The target is a dirigent protein from flowering plants, one of a family known for steering the coupling of phenolic radicals. The site in question combined a strand with several nearby loops, and the binder was an antibody Fv.

Target sequence: MSHLHFYFHDILSGKNPSAIKIISPGGEGIYGFGKTFIFDDALTIGPNASTEVIGRAQGIYTFASQSELALLMTLTFEFTQGKYNGSSISILGRNPFMRDVREMPIVGGTGLFRFARGYALAHTLWFDIKSGDATVEYNVFVQHY

Starting Fv: VH: QVQLQESGPGLVKPSETLSLTCTVSGFSINGGFWHWVRQAPGKGLEWLGVIYYHGSPYYNTPFTSRLTISVDTSKNQFSLKLSSVTAADTAVYYCARQDDYYFGHWGQGTLVTVSS VL: EIVLTQSPDFQSVTPKEKVTITCRASQSVNQYLHWYQQKPDQSPKLLIKHASTLQSGIPSRFSGSGSGTDFTLTINSLEAEDAATYYCQQSSDDPLTFGQGTKLEIK

Computed backbone of the complex, before any changes:
Amino acid sequence: MSHLHFYFHDILSGKNPSAIKIISPGGEGIYGFGKTFIFDDALTIGPNASTEVIGRAQGIYTFASQSELALLMTLTFEFTQGKYNGSSISILGRNPFMRDVREMPIVGGTGLFRFARGYALAHTLWFDIKSGDATVEYNVFVQHY
Amino acid sequence: QVQLQESGPGLVKPSETLSLTCTVSGFSINGGFWHWVRQAPGKGLEWLGVIYYHGSPYYNTPFTSRLTISVDTSKNQFSLKLSSVTAADTAVYYCARQDDYYFGHWGQGTLVTVSS
Amino acid sequence: EIVLTQSPDFQSVTPKEKVTITCRASQSVNQYLHWYQQKPDQSPKLLIKHASTLQSGIPSRFSGSGSGTDFTLTINSLEAEDAATYYCQQSSDDPLTFGQGTKLEIK
Repeated sequence: MSHLHFYFHDILSGKNPSAIKIISPGGEGIYGFGKTFIFDDALTIGPNASTEVIGRAQGIYTFASQSELALLMTLTFEFTQGKYNGSSISILGRNPFMRDVREMPIVGGTGLFRFARGYALAHTLWFDIKSGDATVEYNVFVQHY
Repeated sequence: QVQLQESGPGLVKPSETLSLTCTVSGFSINGGFWHWVRQAPGKGLEWLGVIYYHGSPYYNTPFTSRLTISVDTSKNQFSLKLSSVTAADTAVYYCARQDDYYFGHWGQGTLVTVSS
Repeated sequence: EIVLTQSPDFQSVTPKEKVTITCRASQSVNQYLHWYQQKPDQSPKLLIKHASTLQSGIPSRFSGSGSGTDFTLTINSLEAEDAATYYCQQSSDDPLTFGQGTKLEIK
């Protein structure tokens, strides 16, 4: 089992956002059922976004609960540095992002992560309510051949 | 069990800064969304703003120039400062925890009177 | 900003009777409308979440209905302890807003 540790940077603000809203069903409140974002977010070795980029998280997240502040996350972690360069991990999971730490399952992978299973722990380091910008710490525990 | 308790001076002079603290027990302030709501005597509820424990707050539009919400994670507290107060700022001030889309946990409230 | 208008502002009611309170939103809030009860000198207490879901521990005589712009809180058999002010609140859009309140008193 491998342990990967990196930081996910979701940027909705500014001239060069890494995430954009693609579905906005009625109401522009803080968080609304059905709101959906596509993203291509940097993964870095440190919590500061200026540290070395080791990969990218690409996918969508959507508010899929009518009663809970929770995202359905469907994404890949594609690694661009180190021994896993060119390999990816796939996640399809529920992210109740108001909780301090959230667990999402690994549903597969490519390259060195072929037949991967395991889990990812997401921990929000900071969040800007106005813009929606966030930095999320990931600890990924992956079983692979 | 989550409990919230407001504290601070009950009397503030006009033009000065109103300062309140909400102490959270039974739950870590590290996580969740923490709100301030007020209620002038005999009036309805007015939402002031929200903070995530490590990030920028979001304020209701009329208060953006006067309101500061902050967190002290070492004390498990979040605070409100409202500058340049007038008699119109006399109210009971509540802190509240957001449970998903609604306010499931409220403090007891503290009355702040703005008077010469 | 979404304005929530409650009706009536005040109602004097007889125990055991059915009471209906309405909340109208200035634009759709979908199901992101919640109801609170506030007794004198107390903090608000959540009754109904997401228009119609009864909060744990709230008596079954309380119910909520509606979606979009028109919502109703119903007390099917009023008890003396239900004398309070009732607020609707929306969480669909910023800023979060409350209705002006509906005060119920017992005849």

Numbering runs sequentially along each chain, with binder residues marked VH or VL. All structures and outcomes here were computed, and none was checked by experiment.

At the start, CDR-H2 lay along target residues T124 to K130, while CDR-H1 reached target M98. CDR-H3 met the target's S67 to L69 loop, and VL touched both that loop and the one around target G32. Each step made a single swap in the template, meaning the best design up to that point.

## Step 1: VH Y101W

The swap VH Y101W, in CDR-H3, ranked far lower than the template. The tyrosine had rested against target Y31, S67, E68 and L69, whereas the tryptophan variant could not be placed reliably. The space between these loops may have been too tight for a double ring.

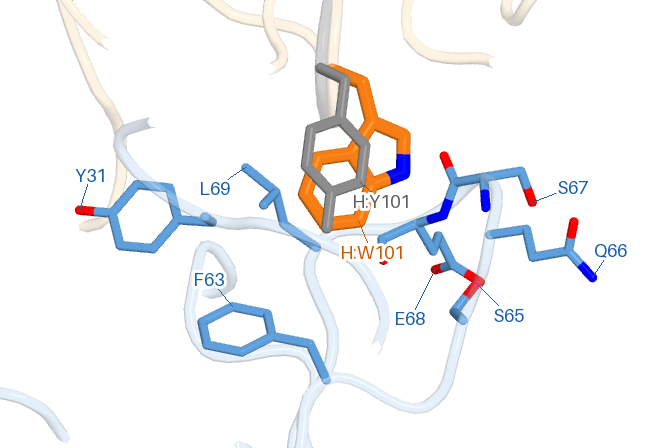
VH Y101W overlaid on the template's pose near target Y31 and S67 to L69, with the old side chain gray, the new one orange and target residues blue. Each close-up shows one of several predicted models, with close polar atoms joined by dashes; the text goes by what most predictions agree on, which may be fewer bonds.

## Step 2: VH Y101F

With VH Y101F, computed binding stayed about level, and the tyrosine was retained. Phenylalanine touched the same target residues, although VH H54 lost its packing against target L125 and W126. In this template, the ring apparently mattered more than its hydroxyl.

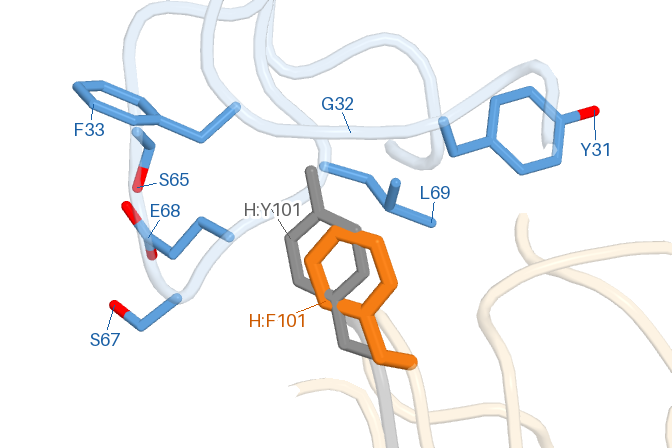
VH Y101F among target Y31, S67, E68 and L69.

## Step 3: VH Y52W

In CDR-H2, VH Y52W had a strongly negative predicted effect. Tyrosine had sat against target T124, F127 and I129, and tryptophan left the binding arrangement uncertain. Extra bulk so near the strand was a plausible cause.

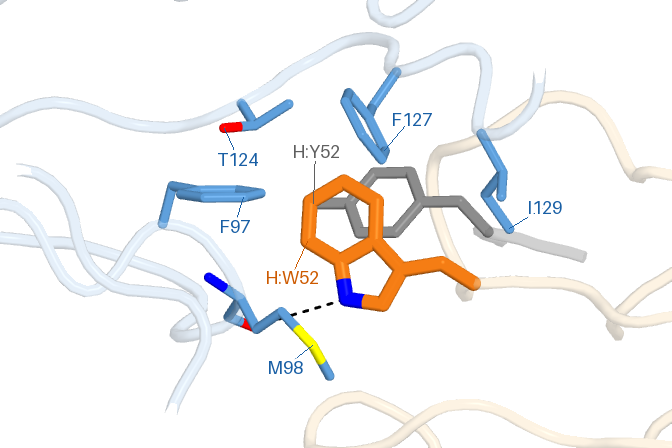
VH Y52W beside target T124, F127 and I129.

## Step 4: VH S56W

The modelled interface deteriorated sharply with VH S56W, also in CDR-H2. The small serine had lain against target D128. No dependable complex emerged with tryptophan, which suggested that a large ring could not take the serine's place.

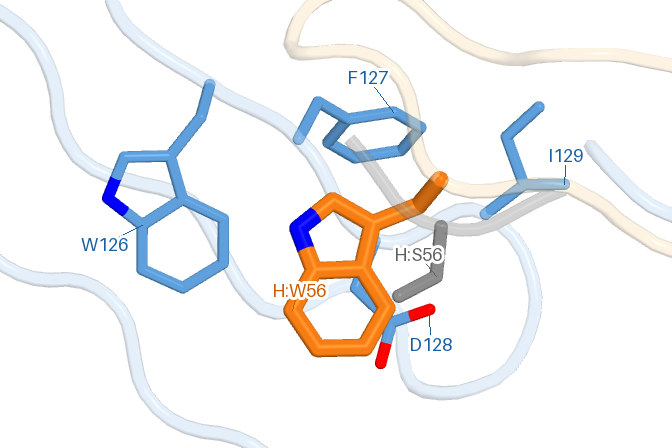
VH S56W overlaid on the template's pose beside target W126 to I129.

## Step 5: VL S92H

VL S92H, in CDR-L3, was predicted to strengthen binding and entered the template. Serine had only grazed target G29 and I30, whereas histidine formed a hydrogen bond to the backbone of target G26. Glycine leaves its backbone accessible, and the longer polar side chain could reach it. That bond seemed to outweigh the loss of VH H54 packing against target L125 and W126.

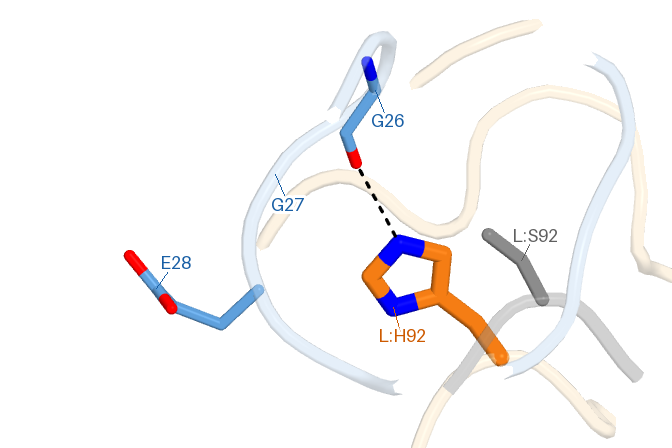
VL S92H next to target G26, G27 and E28.

## Step 6: VH G55A

Computed binding went down steeply with VH G55A. This CDR-H2 glycine had made only glancing contact with target W126 and F127, yet one added methyl group left no trustworthy model of the complex. The loop may have needed a backbone shape that glycine adopts easily, or simply lacked room.

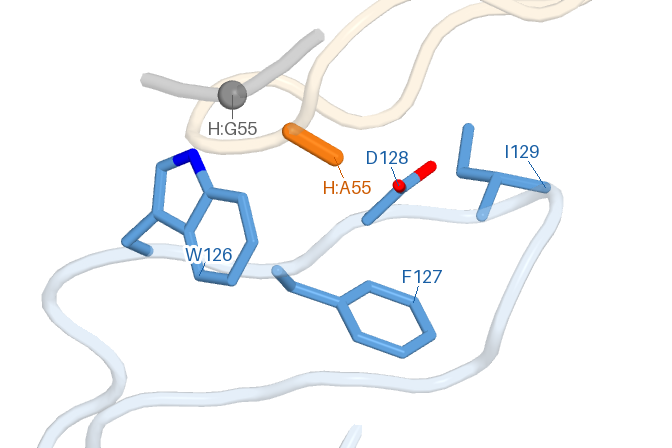
VH G55A near target W126 to I129.

## Step 7: VH Y52N

The modelled interface improved with VH Y52N, which was carried forward. Asparagine gave up the ring's packing against target T124 and F127, kept contact with I129, and hydrogen-bonded to the F127 backbone. A short amide is well suited to pairing with a strand's exposed backbone.

Its neighbours adjusted too. VH H54 gained contact with target T124 and L125, and VH F33 with target L69. A close approach between the negative charges of VH D100 and target E68 disappeared, though so did the hydrogen bond from VL H50 to target S67. Several of these shifts may have contributed.

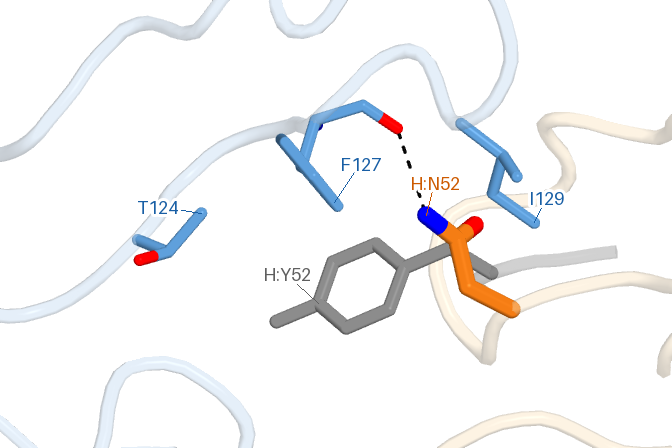
VH Y52N with target T124, F127 and I129.

## Step 8: VH Y101I

VH Y101I was predicted to weaken binding greatly. In the current template, the tyrosine hydrogen-bonded to the backbone of target G32 and nestled against G32, S67 and L69. Isoleucine reached only target Y31, and neighbouring VH D100 lost its contact with target S67 and its bond to the L69 backbone. A shorter, branched side chain apparently could not bridge the two target loops.

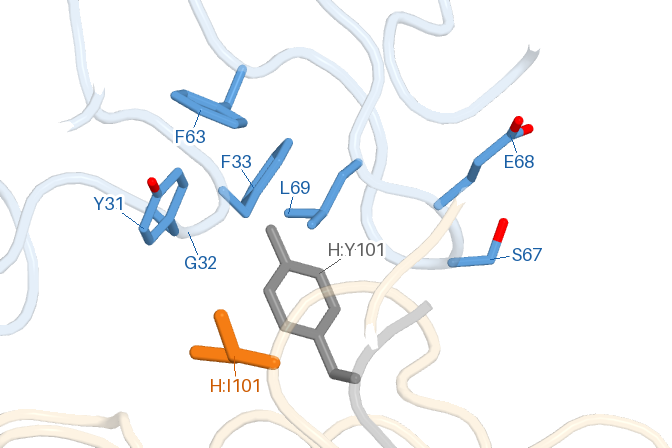
VH Y101I among target Y31, G32, S67 and L69.

## Step 9: VH Y58I

The predicted effect of VH Y58I, in CDR-H2, was roughly neutral, so the template stood. Isoleucine kept the tyrosine's contact with target K130 and added I129, while VH V50 lost touch with that same residue. VH F33 traded target L69 for Y31, VL D93 gained a hydrogen bond to the backbone of target G29, and VH Y101 lost its bond to target G32. Gains and losses seemed to cancel.

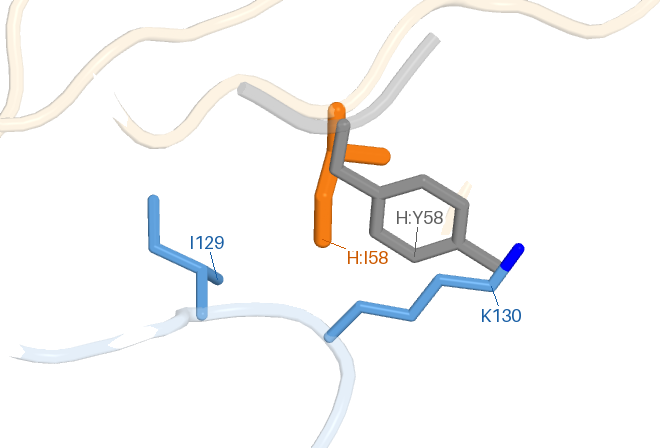
VH Y58I beside target I129 and K130.

## Step 10: VH Y101A

The VH Y101A variant ranked far lower. Alanine made no lasting contact with the target, giving up both the hydrogen bond to target G32 and the packing against G32, S67 and L69. Together with the other swaps here, this pointed to a space that suited a single aromatic ring.

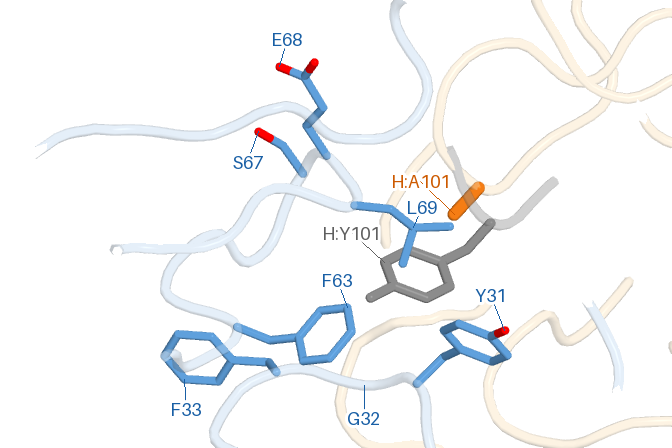
VH Y101A with target G32, S67 and L69.

## Step 11: VH P57A

Computed binding went up with VH P57A, and this variant became the template. Neither residue at this CDR-H2 position held any steady contact with the target, and elsewhere VH F33 merely lost touch with target L69. The contacts therefore did not explain the gain. Removing proline's backbone constraint may have let the loop settle more comfortably.

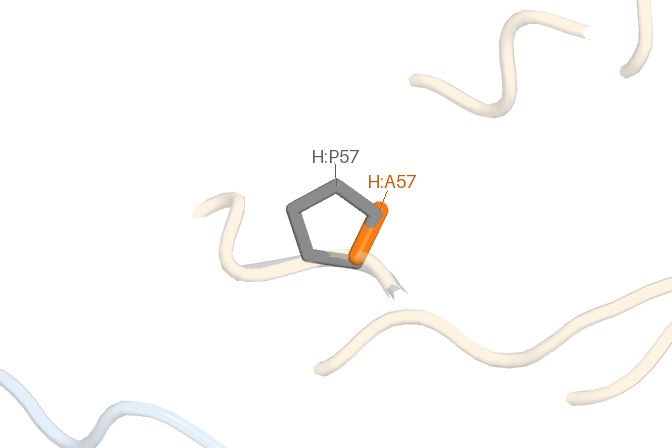
VH P57A, with no target residue close enough to be drawn.

## Step 12: VH G31K

For VH G31K, in CDR-H1, the predicted effect was strongly negative. Glycine had just brushed target M98, and lysine found no stable partner. So small a contact hardly accounted for the drop, and a disturbed loop shape or a poorly placed charge may have been responsible.

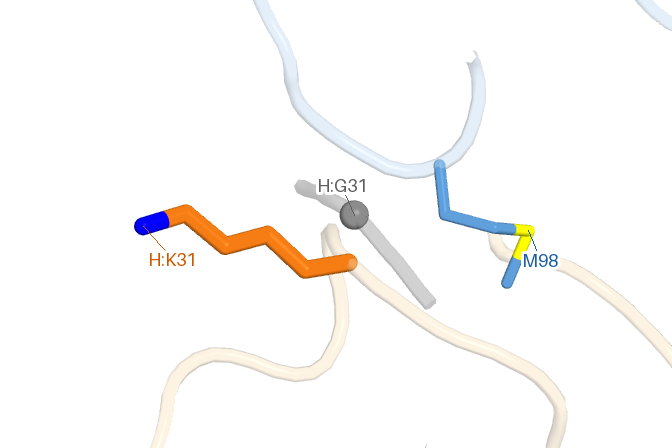
VH G31K near target M98.

## Step 13: VH S56I

With VH S56I, the modelled interface deteriorated severely. By now the serine lay against target D128 and hydrogen-bonded both to it and to the backbone of I129. Isoleucine has no hydroxyl to offer such partners, which may explain why the variant had no reliable placement.

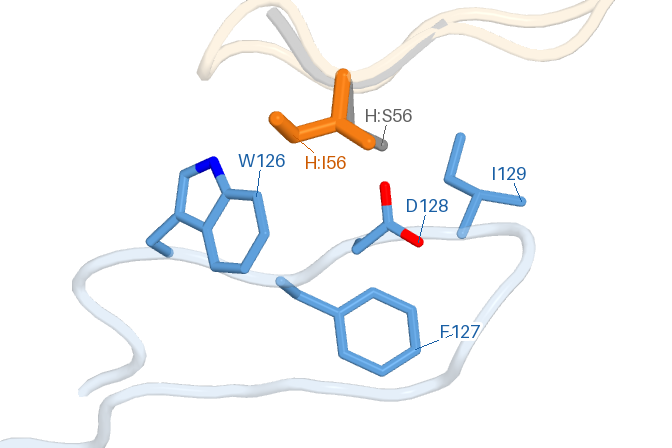
VH S56I overlaid on the template's pose near target D128 and I129.

## Step 14: VH N52L

VH N52L sent computed binding far down. Asparagine had bonded to the backbone of target F127 and touched I129, while leucine gave no convincing complex. Because leucine is broadly similar in shape but nonpolar, the amide's hydrogen bonding seemed to matter as well as its modest size.

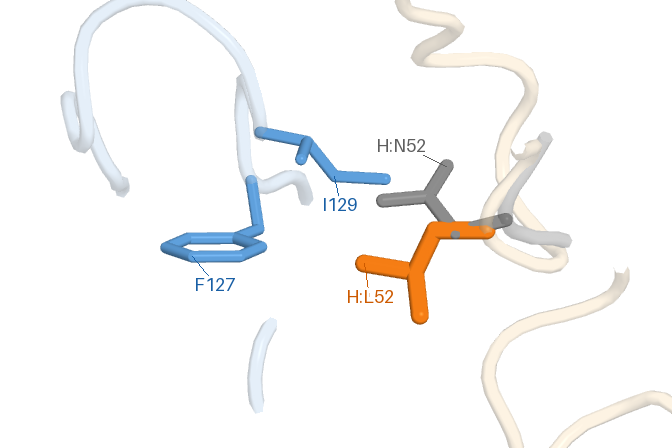
VH N52L beside target F127 and I129.

## Step 15: VL Y32K

In CDR-L1, VL Y32K was predicted to weaken binding substantially. Tyrosine had covered target G32 and hydrogen-bonded to the backbone of target F33. Lysine only skimmed target Y31, F33 and Q66, and VH Y101 lost both its bond and its packing with target G32. The two tyrosines may have held this loop together, a job ill suited to a flexible, charged chain.

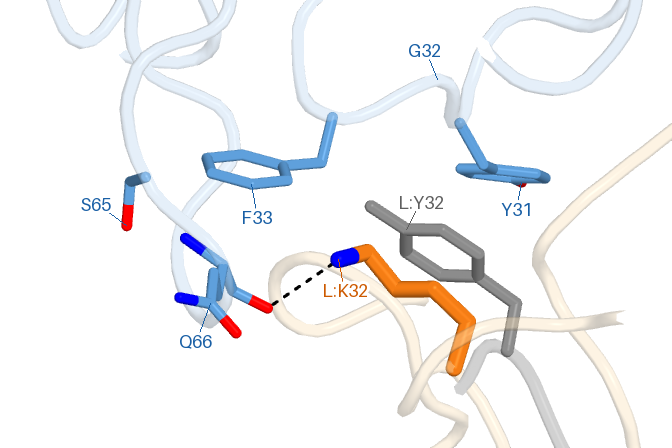
VL Y32K among target Y31, G32, F33 and Q66.

## Step 16: VH S56R

VH S56R ranked much lower than the template. Arginine could in principle pair with target D128, but the serine's bonds to target D128 and I129 gave way to an uncertain complex. Aromatic, aliphatic and charged replacements had all fared badly here, suggesting that the position needed a small side chain.

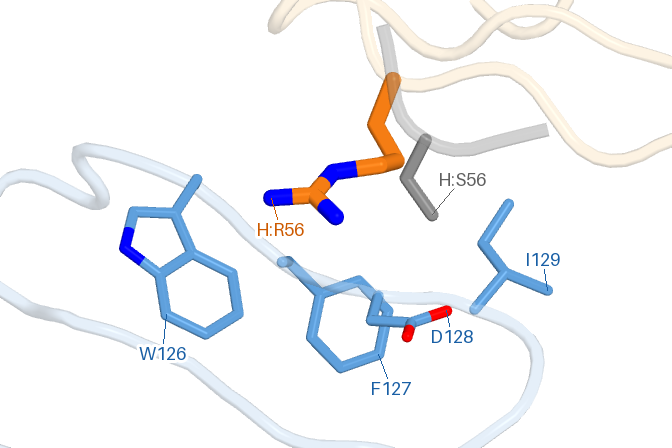
VH S56R next to target W126 to I129.

## Step 17: VH G32V

The predicted effect of VH G32V, in CDR-H1, was negative. Glycine had formed a backbone-to-backbone hydrogen bond with target M98, whereas valine made only faint contact there. Its branched side chain probably kept the two backbones apart.

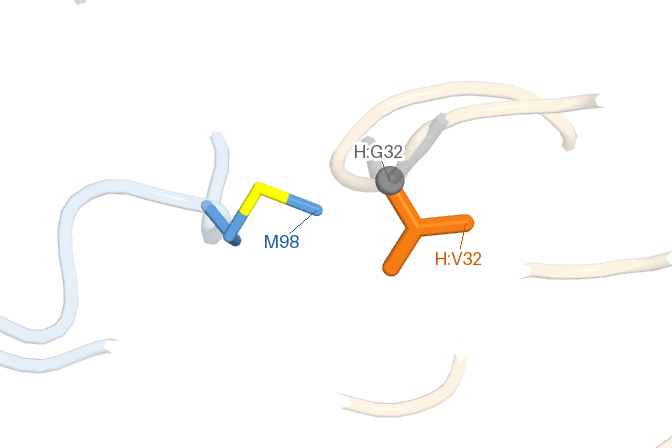
VH G32V beside target M98.

## The final template and what the target favors

The best design combined VL S92H, VH Y52N and VH P57A. It ranked far higher than the start, and its interface was predicted with confidence.

Final Fv: VH: QVQLQESGPGLVKPSETLSLTCTVSGFSINGGFWHWVRQAPGKGLEWLGVINYHGSAYYNTPFTSRLTISVDTSKNQFSLKLSSVTAADTAVYYCARQDDYYFGHWGQGTLVTVSS VL: EIVLTQSPDFQSVTPKEKVTITCRASQSVNQYLHWYQQKPDQSPKLLIKHASTLQSGIPSRFSGSGSGTDFTLTINSLEAEDAATYYCQQSHDDPLTFGQGTKLEIK

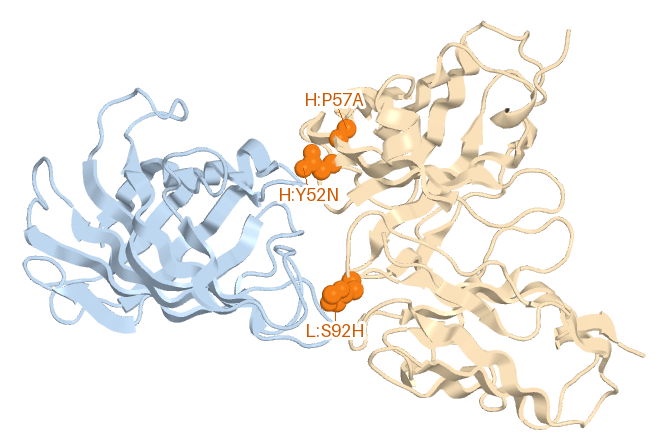
The whole final complex, with the target pale blue, the binder pale orange and side chains that differ from the start as orange spheres.

Along the target's strand, the predictions favored compact polar side chains: asparagine at VH 52 for the backbone of target F127, and serine at VH 56 for target D128 and I129. Among the target's loops, they favored a single aromatic ring at VH 101, tyrosine at VL 32, and histidine at VL 92 to reach the backbone of target G26. VH F33, which was never varied, supplied hydrophobic contact with target M98, F127 and I129, and VH 58 accepted either tyrosine or isoleucine.

The predictions also favored glycine at VH 31, 32 and 55 and alanine over proline at VH 57, perhaps for reasons of loop shape. They argued against bulky or greasy residues at VH 52 and 56, tryptophan or aliphatic residues at VH 101, and lysine at VL 32. Overall, the modelled interface rewarded loops that could approach closely and hydrogen-bond to the target's backbone.